Mutating a nanobody against plasmid stabilization protein

Target, plasmid stabilization protein from Bacteroidota: MNFETSRQFDKMIFKIKDQSVKIRLKKIILRIAEAKNLNEIPNLTPIVGHPNYYRIKFGDYRVGISLEEDTIWFLYFGKRDESTYKKFP

Starting nanobody, numbered sequentially along the chain: EVQLVESGGGLVQPGGSLRLSCAASGRTISSYIMGWFRQAPGQEREFVALILWGGALTDYSDSAKGRFTISRDNAKNTVYLQMNSLKPEDTGVYFCAALRIRLGGRWYWGQGTQVTVSS

Here is the predicted structure of the unmutated complex.
Amino acid sequence: MNFETSRQFDKMIFKIKDQSVKIRLKKIILRIAEAKNLNEIPNLTPIVGHPNYYRIKFGDYRVGISLEEDTIWFLYFGKRDESTYKKFP
Amino acid sequence: EVQLVESGGGLVQPGGSLRLSCAASGRTISSYIMGWFRQAPGQEREFVALILWGGALTDYSDSAKGRFTISRDNAKNTVYLQMNSLKPEDTGVYFCAALRIRLGGRWYWGQGTQVTVSS
């Protein structure tokens, strides 16, 4: 199962200035890489109405992913209250 | 499969600098987490530095912070470790490592390059 990031995700990550947020996000990404299945990923929840779309919560932040066959796509990163529009999905 | 070849190691005096390179082949590294690890004689391999795909996320061991800088050039399929203010305790074999992020992903390792910091 491959791992990809969208351009939007990359831009959101590039804008992070808070080192503690960077460290926590890195840990989540490593946990996903080490997991054998989705059940091993903490704070992962499916998104109602959007098959194969998931949200990972940590503090005030969210990581949005999708599973497309053999690929995990990182699609979104941001604070929970910054998502006033339905950008994700 | 991704294959990793390190270079740039050598003998340097304390306070000196070295730049390590890791040339990747077989796969592009754009979708990999890249890192550097080191191993001194009689010690376990230890983490030095880590960099994610876009270069926006890096992490360093306590001993590397402020002295070492990891960077990547995805167009050249290469990762670098700039090492400044080198100390004798930095002596060891430095390994490039690649993690393909996927469910059940694995680390791939290079052969290593020797760094010796001695007067």

Nothing here is measured, and every structure and change in binding is a model's prediction.

Glycine in place of Leu103 in the binder's CDR3: predicted binding deteriorates versus the starting design, which remains the incumbent. The leucine lies against target Met1, Ala35, Asn37 and Ile72. Glycine has no side chain to fill that mostly nonpolar space, which may be why the mutant finds no reliable pose.

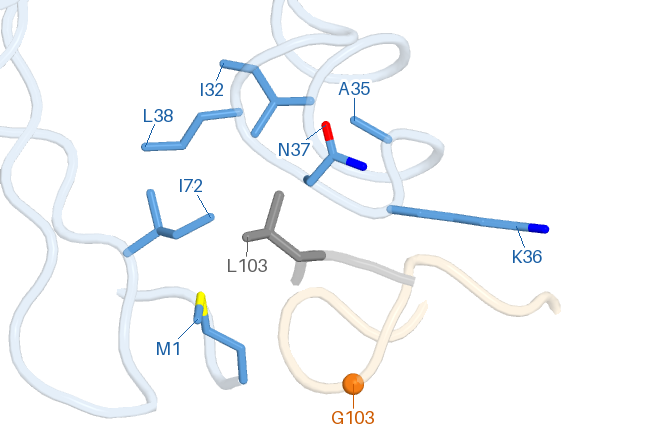
Glycine in place of Leu103, overlaid on the incumbent's pose, with the old side chain gray, the new residue orange and target residues including Met1, Ala35 and Ile72 blue. Dashes in these pictures mark polar contacts in a single prediction; the discussion ignores those that don't recur across predictions.

With threonine in place of binder Leu103, predicted affinity is diminished versus the incumbent. The model cannot place this mutant with confidence either. Threonine is shorter and more polar than leucine, so it probably covers target Met1 and Ile72 poorly.

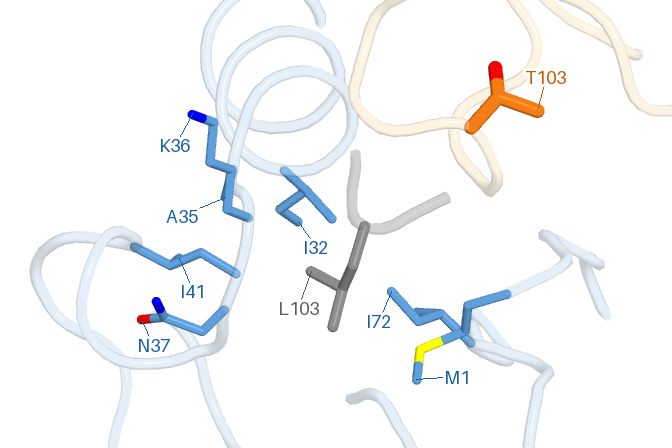
Threonine in place of Leu103, overlaid on the incumbent's pose near target Met1, Ala35, Asn37 and Ile72.

For glutamate in place of Leu50 in CDR2, the model returns impaired binding relative to the incumbent. Leu50 touches target Leu30, whereas the mutant has no dependable docking. Setting a carboxylate against that hydrocarbon likely costs hydration with little in return.

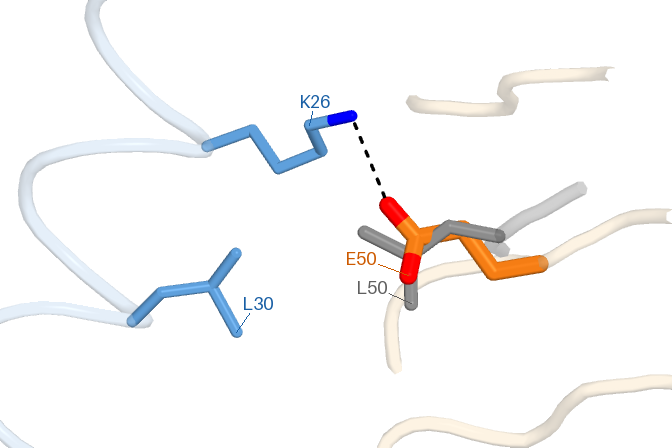
Glutamate in place of Leu50, with target Lys26 and Leu30.

Computed binding by the mutant with alanine in place of CDR2 Leu57 trails that of the incumbent. The leucine reaches target Ile13, Lys22 and Leu25. A lone methyl group is presumably too short to span them, and no convincing complex emerges.

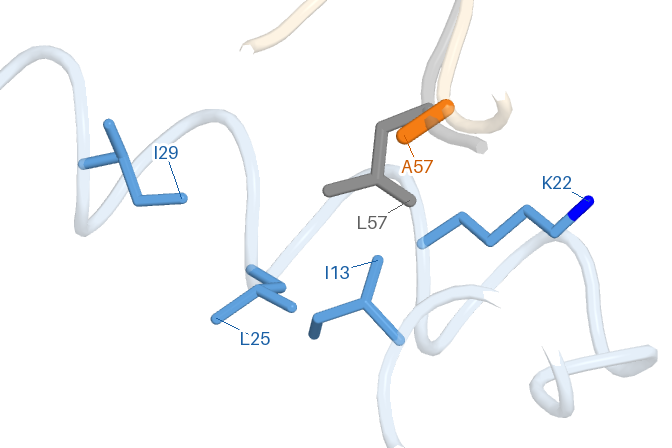
Alanine in place of Leu57, overlaid on the incumbent's pose near target Ile13, Lys22 and Leu25.

Next is histidine in place of Ser31 in CDR1. This binder is predicted to bind more strongly than the incumbent and replaces it. Serine only grazes target Phe3, while the histidine ring rests against both Phe3 and Trp73, a plausible match for that aromatic surface. Elsewhere, binder Trp53 trades target Thr5 for Phe74, and binder Ala56 meets target Asp10. Binder Ile101 gives up packing against target Phe3 and Ala33 and gains a backbone hydrogen bond with Ile72. The benefit may come partly from this wider rearrangement.

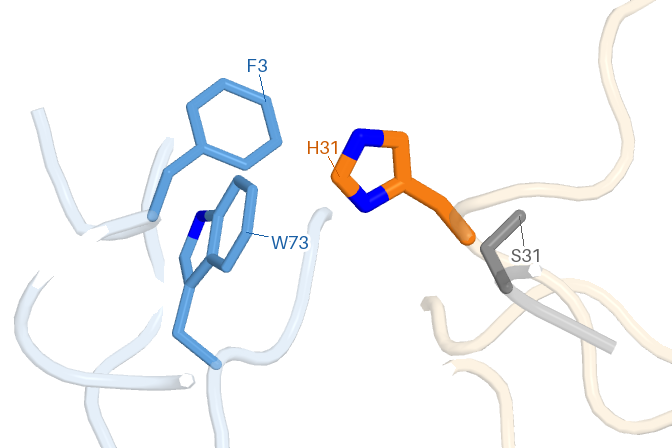
Histidine in place of Ser31, with target Phe3 and Trp73.

Phenylalanine in place of Gly104 in CDR3: modelled binding deteriorates sharply versus the His31 incumbent. The glycine backbone hydrogen bonds to that of target Ala35, but the mutant cannot be docked reliably. This close approach may need glycine's flexibility or leave no room for a ring.

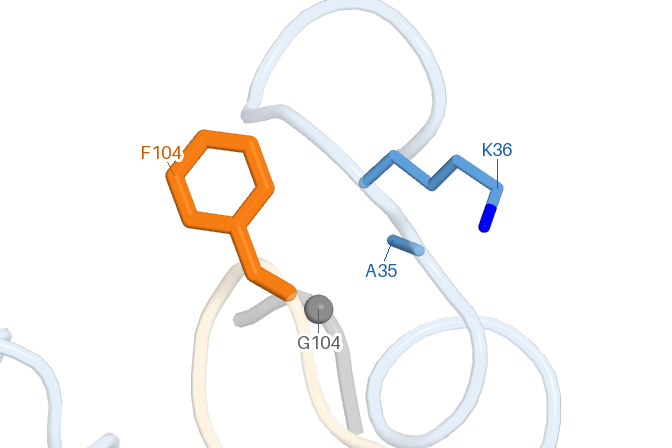
Phenylalanine in place of Gly104, with target Ala35 and Lys36.

With asparagine in place of Trp53 in CDR2, expected affinity is greatly diminished versus the incumbent. The indole sits against target Phe9, Ile29 and Phe74. A small polar amide probably cannot cover so broad a hydrophobic patch, and the bound arrangement becomes uncertain.

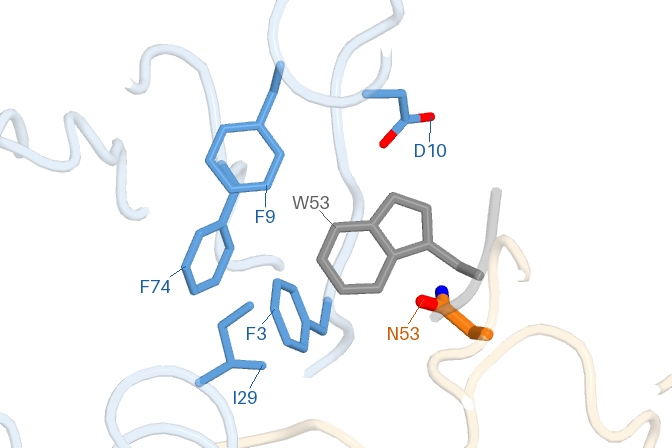
Asparagine in place of Trp53, with target Phe9, Ile29 and Phe74.

For histidine in place of Trp107 in CDR3, the model gives severely impaired binding relative to the incumbent. Tryptophan both leans on target Leu30 and hydrogen bonds to Glu34. Histidine can also donate a hydrogen bond, but its smaller ring may not manage both jobs. There is no trustworthy mutant pose to confirm this.

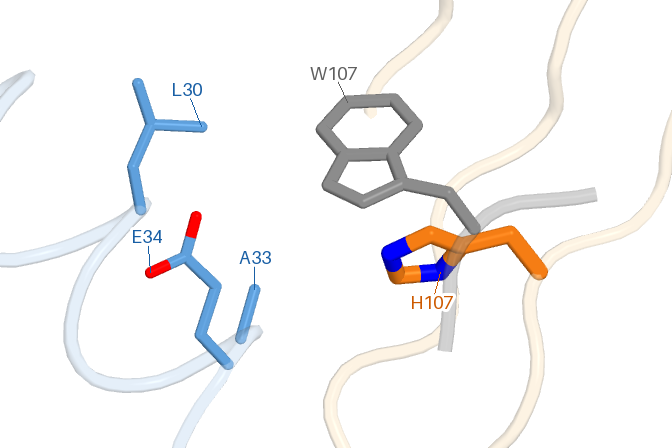
Histidine in place of Trp107, with target Leu30, Ala33 and Glu34.

Predicted binding with lysine in place of CDR3 Gly105 falls behind that of the incumbent. Gly105 only brushes target Ala33 and Glu34, and the mutant's placement is unresolved, so contacts do not explain the loss. Although lysine could in principle pair with Glu34, the loop may depend on glycine for its shape.

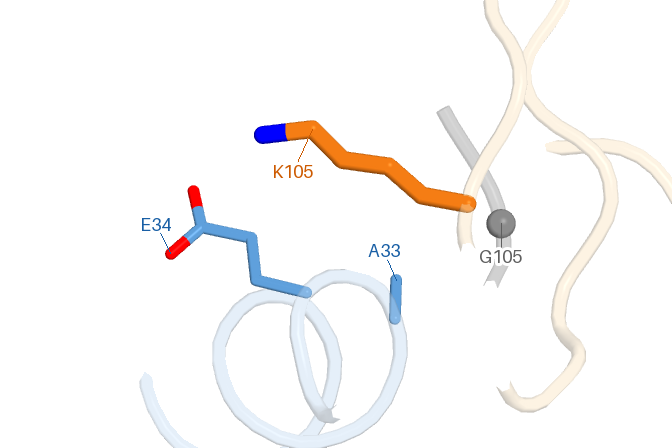
Lysine in place of Gly105, with target Ala33 and Glu34.

Next is arginine in place of Leu52 in CDR2. This binder is expected to bind far more weakly than the incumbent. Leu52 contacts target Ile29, and the mutant yields no credible complex. A positive charge likely suits neither that nonpolar partner nor nearby target Lys26.

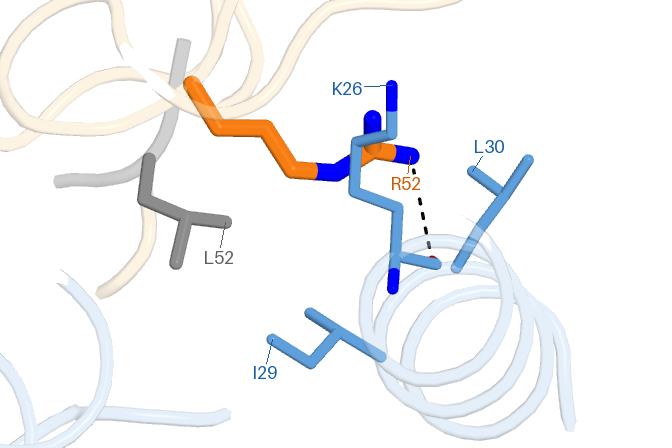
Arginine in place of Leu52, with target Lys26, Ile29 and Leu30.

Tyrosine in place of binder Leu103: computed binding drops steeply versus the incumbent. The leucine now nestles among target Lys36, Asn37, Leu38, Leu67 and Ile72, with a backbone hydrogen bond to Asp70. The mutant has no settled pose. Since glycine and threonine also lose, albeit in the starting design, the position seems to favor a medium aliphatic side chain over sheer bulk.

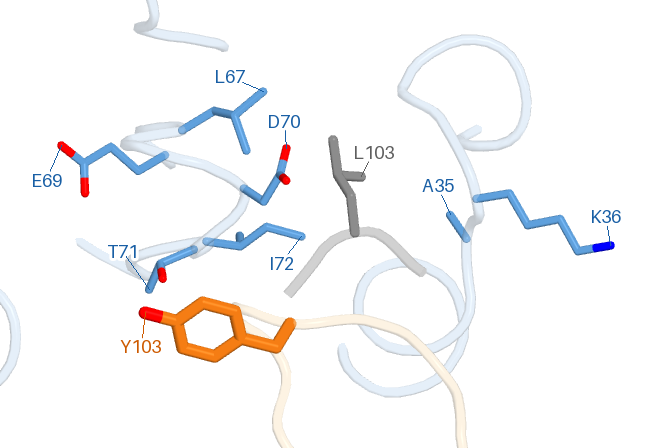
Tyrosine in place of Leu103, overlaid on the incumbent's pose near target Lys36, Leu67, Asp70 and Ile72.

With proline in place of Leu99 in CDR3, predicted affinity is much lower than the incumbent's. Leu99 rests on target Ala33, while the mutant's position cannot be pinned down. Proline shortens the side chain's reach, removes a backbone NH and restricts the chain, so it may distort the loop as well as lose the contact.

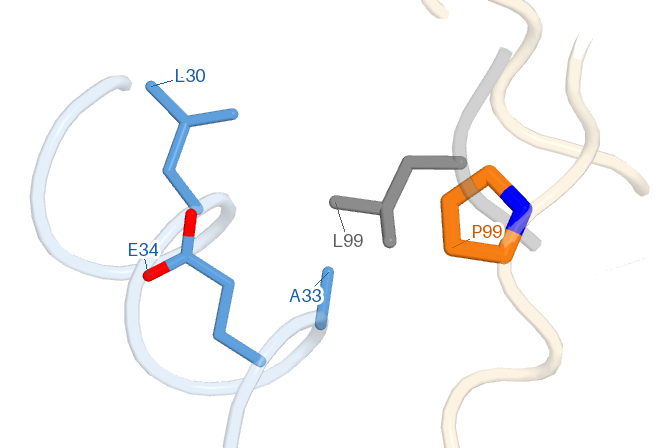
Proline in place of Leu99, with target Leu30, Ala33 and Glu34.

For tryptophan in place of binder His31, the model reports impaired binding relative to the incumbent. The larger ring lies against target Glu4 instead of Phe3 and Trp73. Two gains that came with histidine also disappear: the contact from binder Ala56 to target Asp10, and the backbone bond from binder Ile101 to target Ile72. New CDR3 packing against target Ala33 and Ala35 apparently does not compensate. A compact ring seems to fit better than either serine or tryptophan.

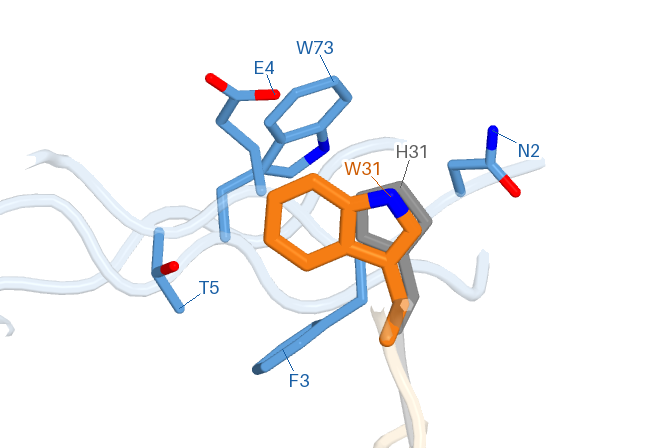
Tryptophan in place of His31, with target Phe3, Glu4 and Trp73.

Modelled binding with phenylalanine in place of binder Leu52 far surpasses that of the incumbent, and the mutation is kept alongside His31. Where leucine reaches only target Ile29, phenylalanine spreads across Lys26, Ile29 and Leu30 on one helix face. Binder Leu50 also regains target Leu30, while binder Asp59 stops packing against target Lys26. Given the arginine result, the gain probably reflects added nonpolar surface rather than size alone.

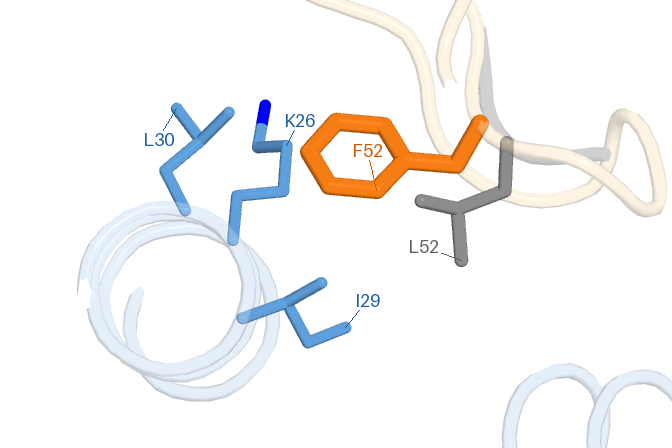
Phenylalanine in place of Leu52, with target Lys26, Ile29 and Leu30.

Next is methionine in place of Ile101 in CDR3. This binder is predicted to bind much more weakly than the incumbent. Isoleucine lies against target strand residues Ile72 and Phe74 and bonds to the Ile72 backbone. With methionine the pose shifts, so that the backbone pairs with target Phe3 and the side chain meets Phe3, Ile29 and Ala33. Binder His31 loses target Ile72 and Trp73, binder Trp53 swaps target Phe9 for Thr5, and binder Leu103 picks up target Met1. These contacts resemble the starting design's, suggesting that branched isoleucine helps hold the loop against the strand.

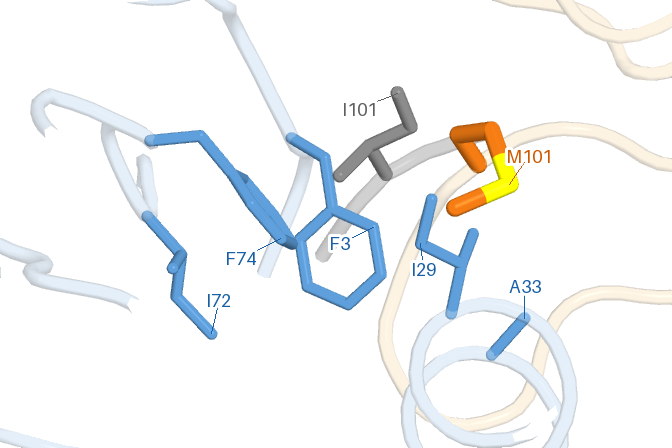
Methionine in place of Ile101, with target Phe3, Ile29, Ala33, Ile72 and Phe74.

Tyrosine in place of Ala56 in CDR2: predicted binding improves over the incumbent, and the mutation is carried forward. Alanine touches target Asp10, Ile13 and Phe14, while tyrosine covers Asp10, Lys11 and Phe14. A ring with a polar tip plausibly suits this partly charged, partly aromatic helix surface. New hydrogen bonds may contribute too, from binder Trp53 to the target Ser6 backbone and from the binder Gly54 and Leu57 backbones to target Asp10. In exchange, binder Phe52 loses target Leu30, and binder Leu57 loses target Leu25.

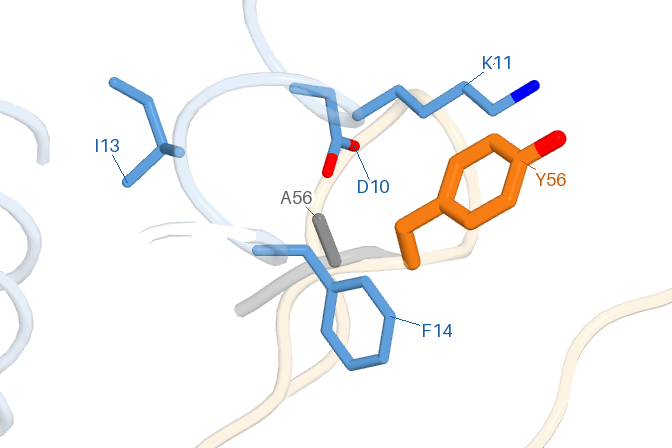
Tyrosine in place of Ala56, with target Asp10, Lys11, Ile13 and Phe14.

The best design overall combines His31, Phe52 and Tyr56, has a confidently modelled interface and is predicted to bind far better than the start: EVQLVESGGGLVQPGGSLRLSCAASGRTISHYIMGWFRQAPGQEREFVALIFWGGYLTDYSDSAKGRFTISRDNAKNTVYLQMNSLKPEDTGVYFCAALRIRLGGRWYWGQGTQVTVSS

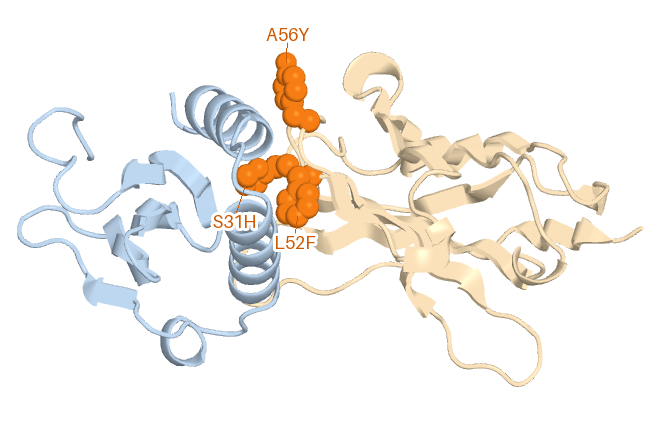
The whole final complex, with the target pale blue, the binder pale orange and the side chains of binder His31, Phe52 and Tyr56 as orange spheres.

The predictions favor a binder that covers this target's helices with aromatic and aliphatic CDR2 side chains. Binder Phe52 lies on target Lys26 and Ile29, binder Trp53 on target Phe9, Ile29 and Phe74, and binder Tyr56 on target Asp10, Lys11 and Phe14, with leucines at binder positions 50 and 57 flanking them. Near the target strand carrying Ile72 and Trp73, fit appears to matter more than size, and the binder does best with compact histidine at 31, branched isoleucine at 101 and leucine at 103. Binder Leu99, Gly104, Gly105 and Trp107 are also worth keeping.

Polar contacts accompany this packing in the final model, including hydrogen bonds from the binder backbone to target Asp10, Ala35, Asp70 and Ile72. Binder Asp59 and Arg102 form salt bridges with target Lys26 and Asp70 respectively, though no mutant tests them. In the binder, the predictions disfavor charge at 50 or 52, smaller side chains at 53, 57, 103 or 107, oversized rings at 31 or 103, methionine at 101, proline at 99 and bulky replacements for the two CDR3 glycines.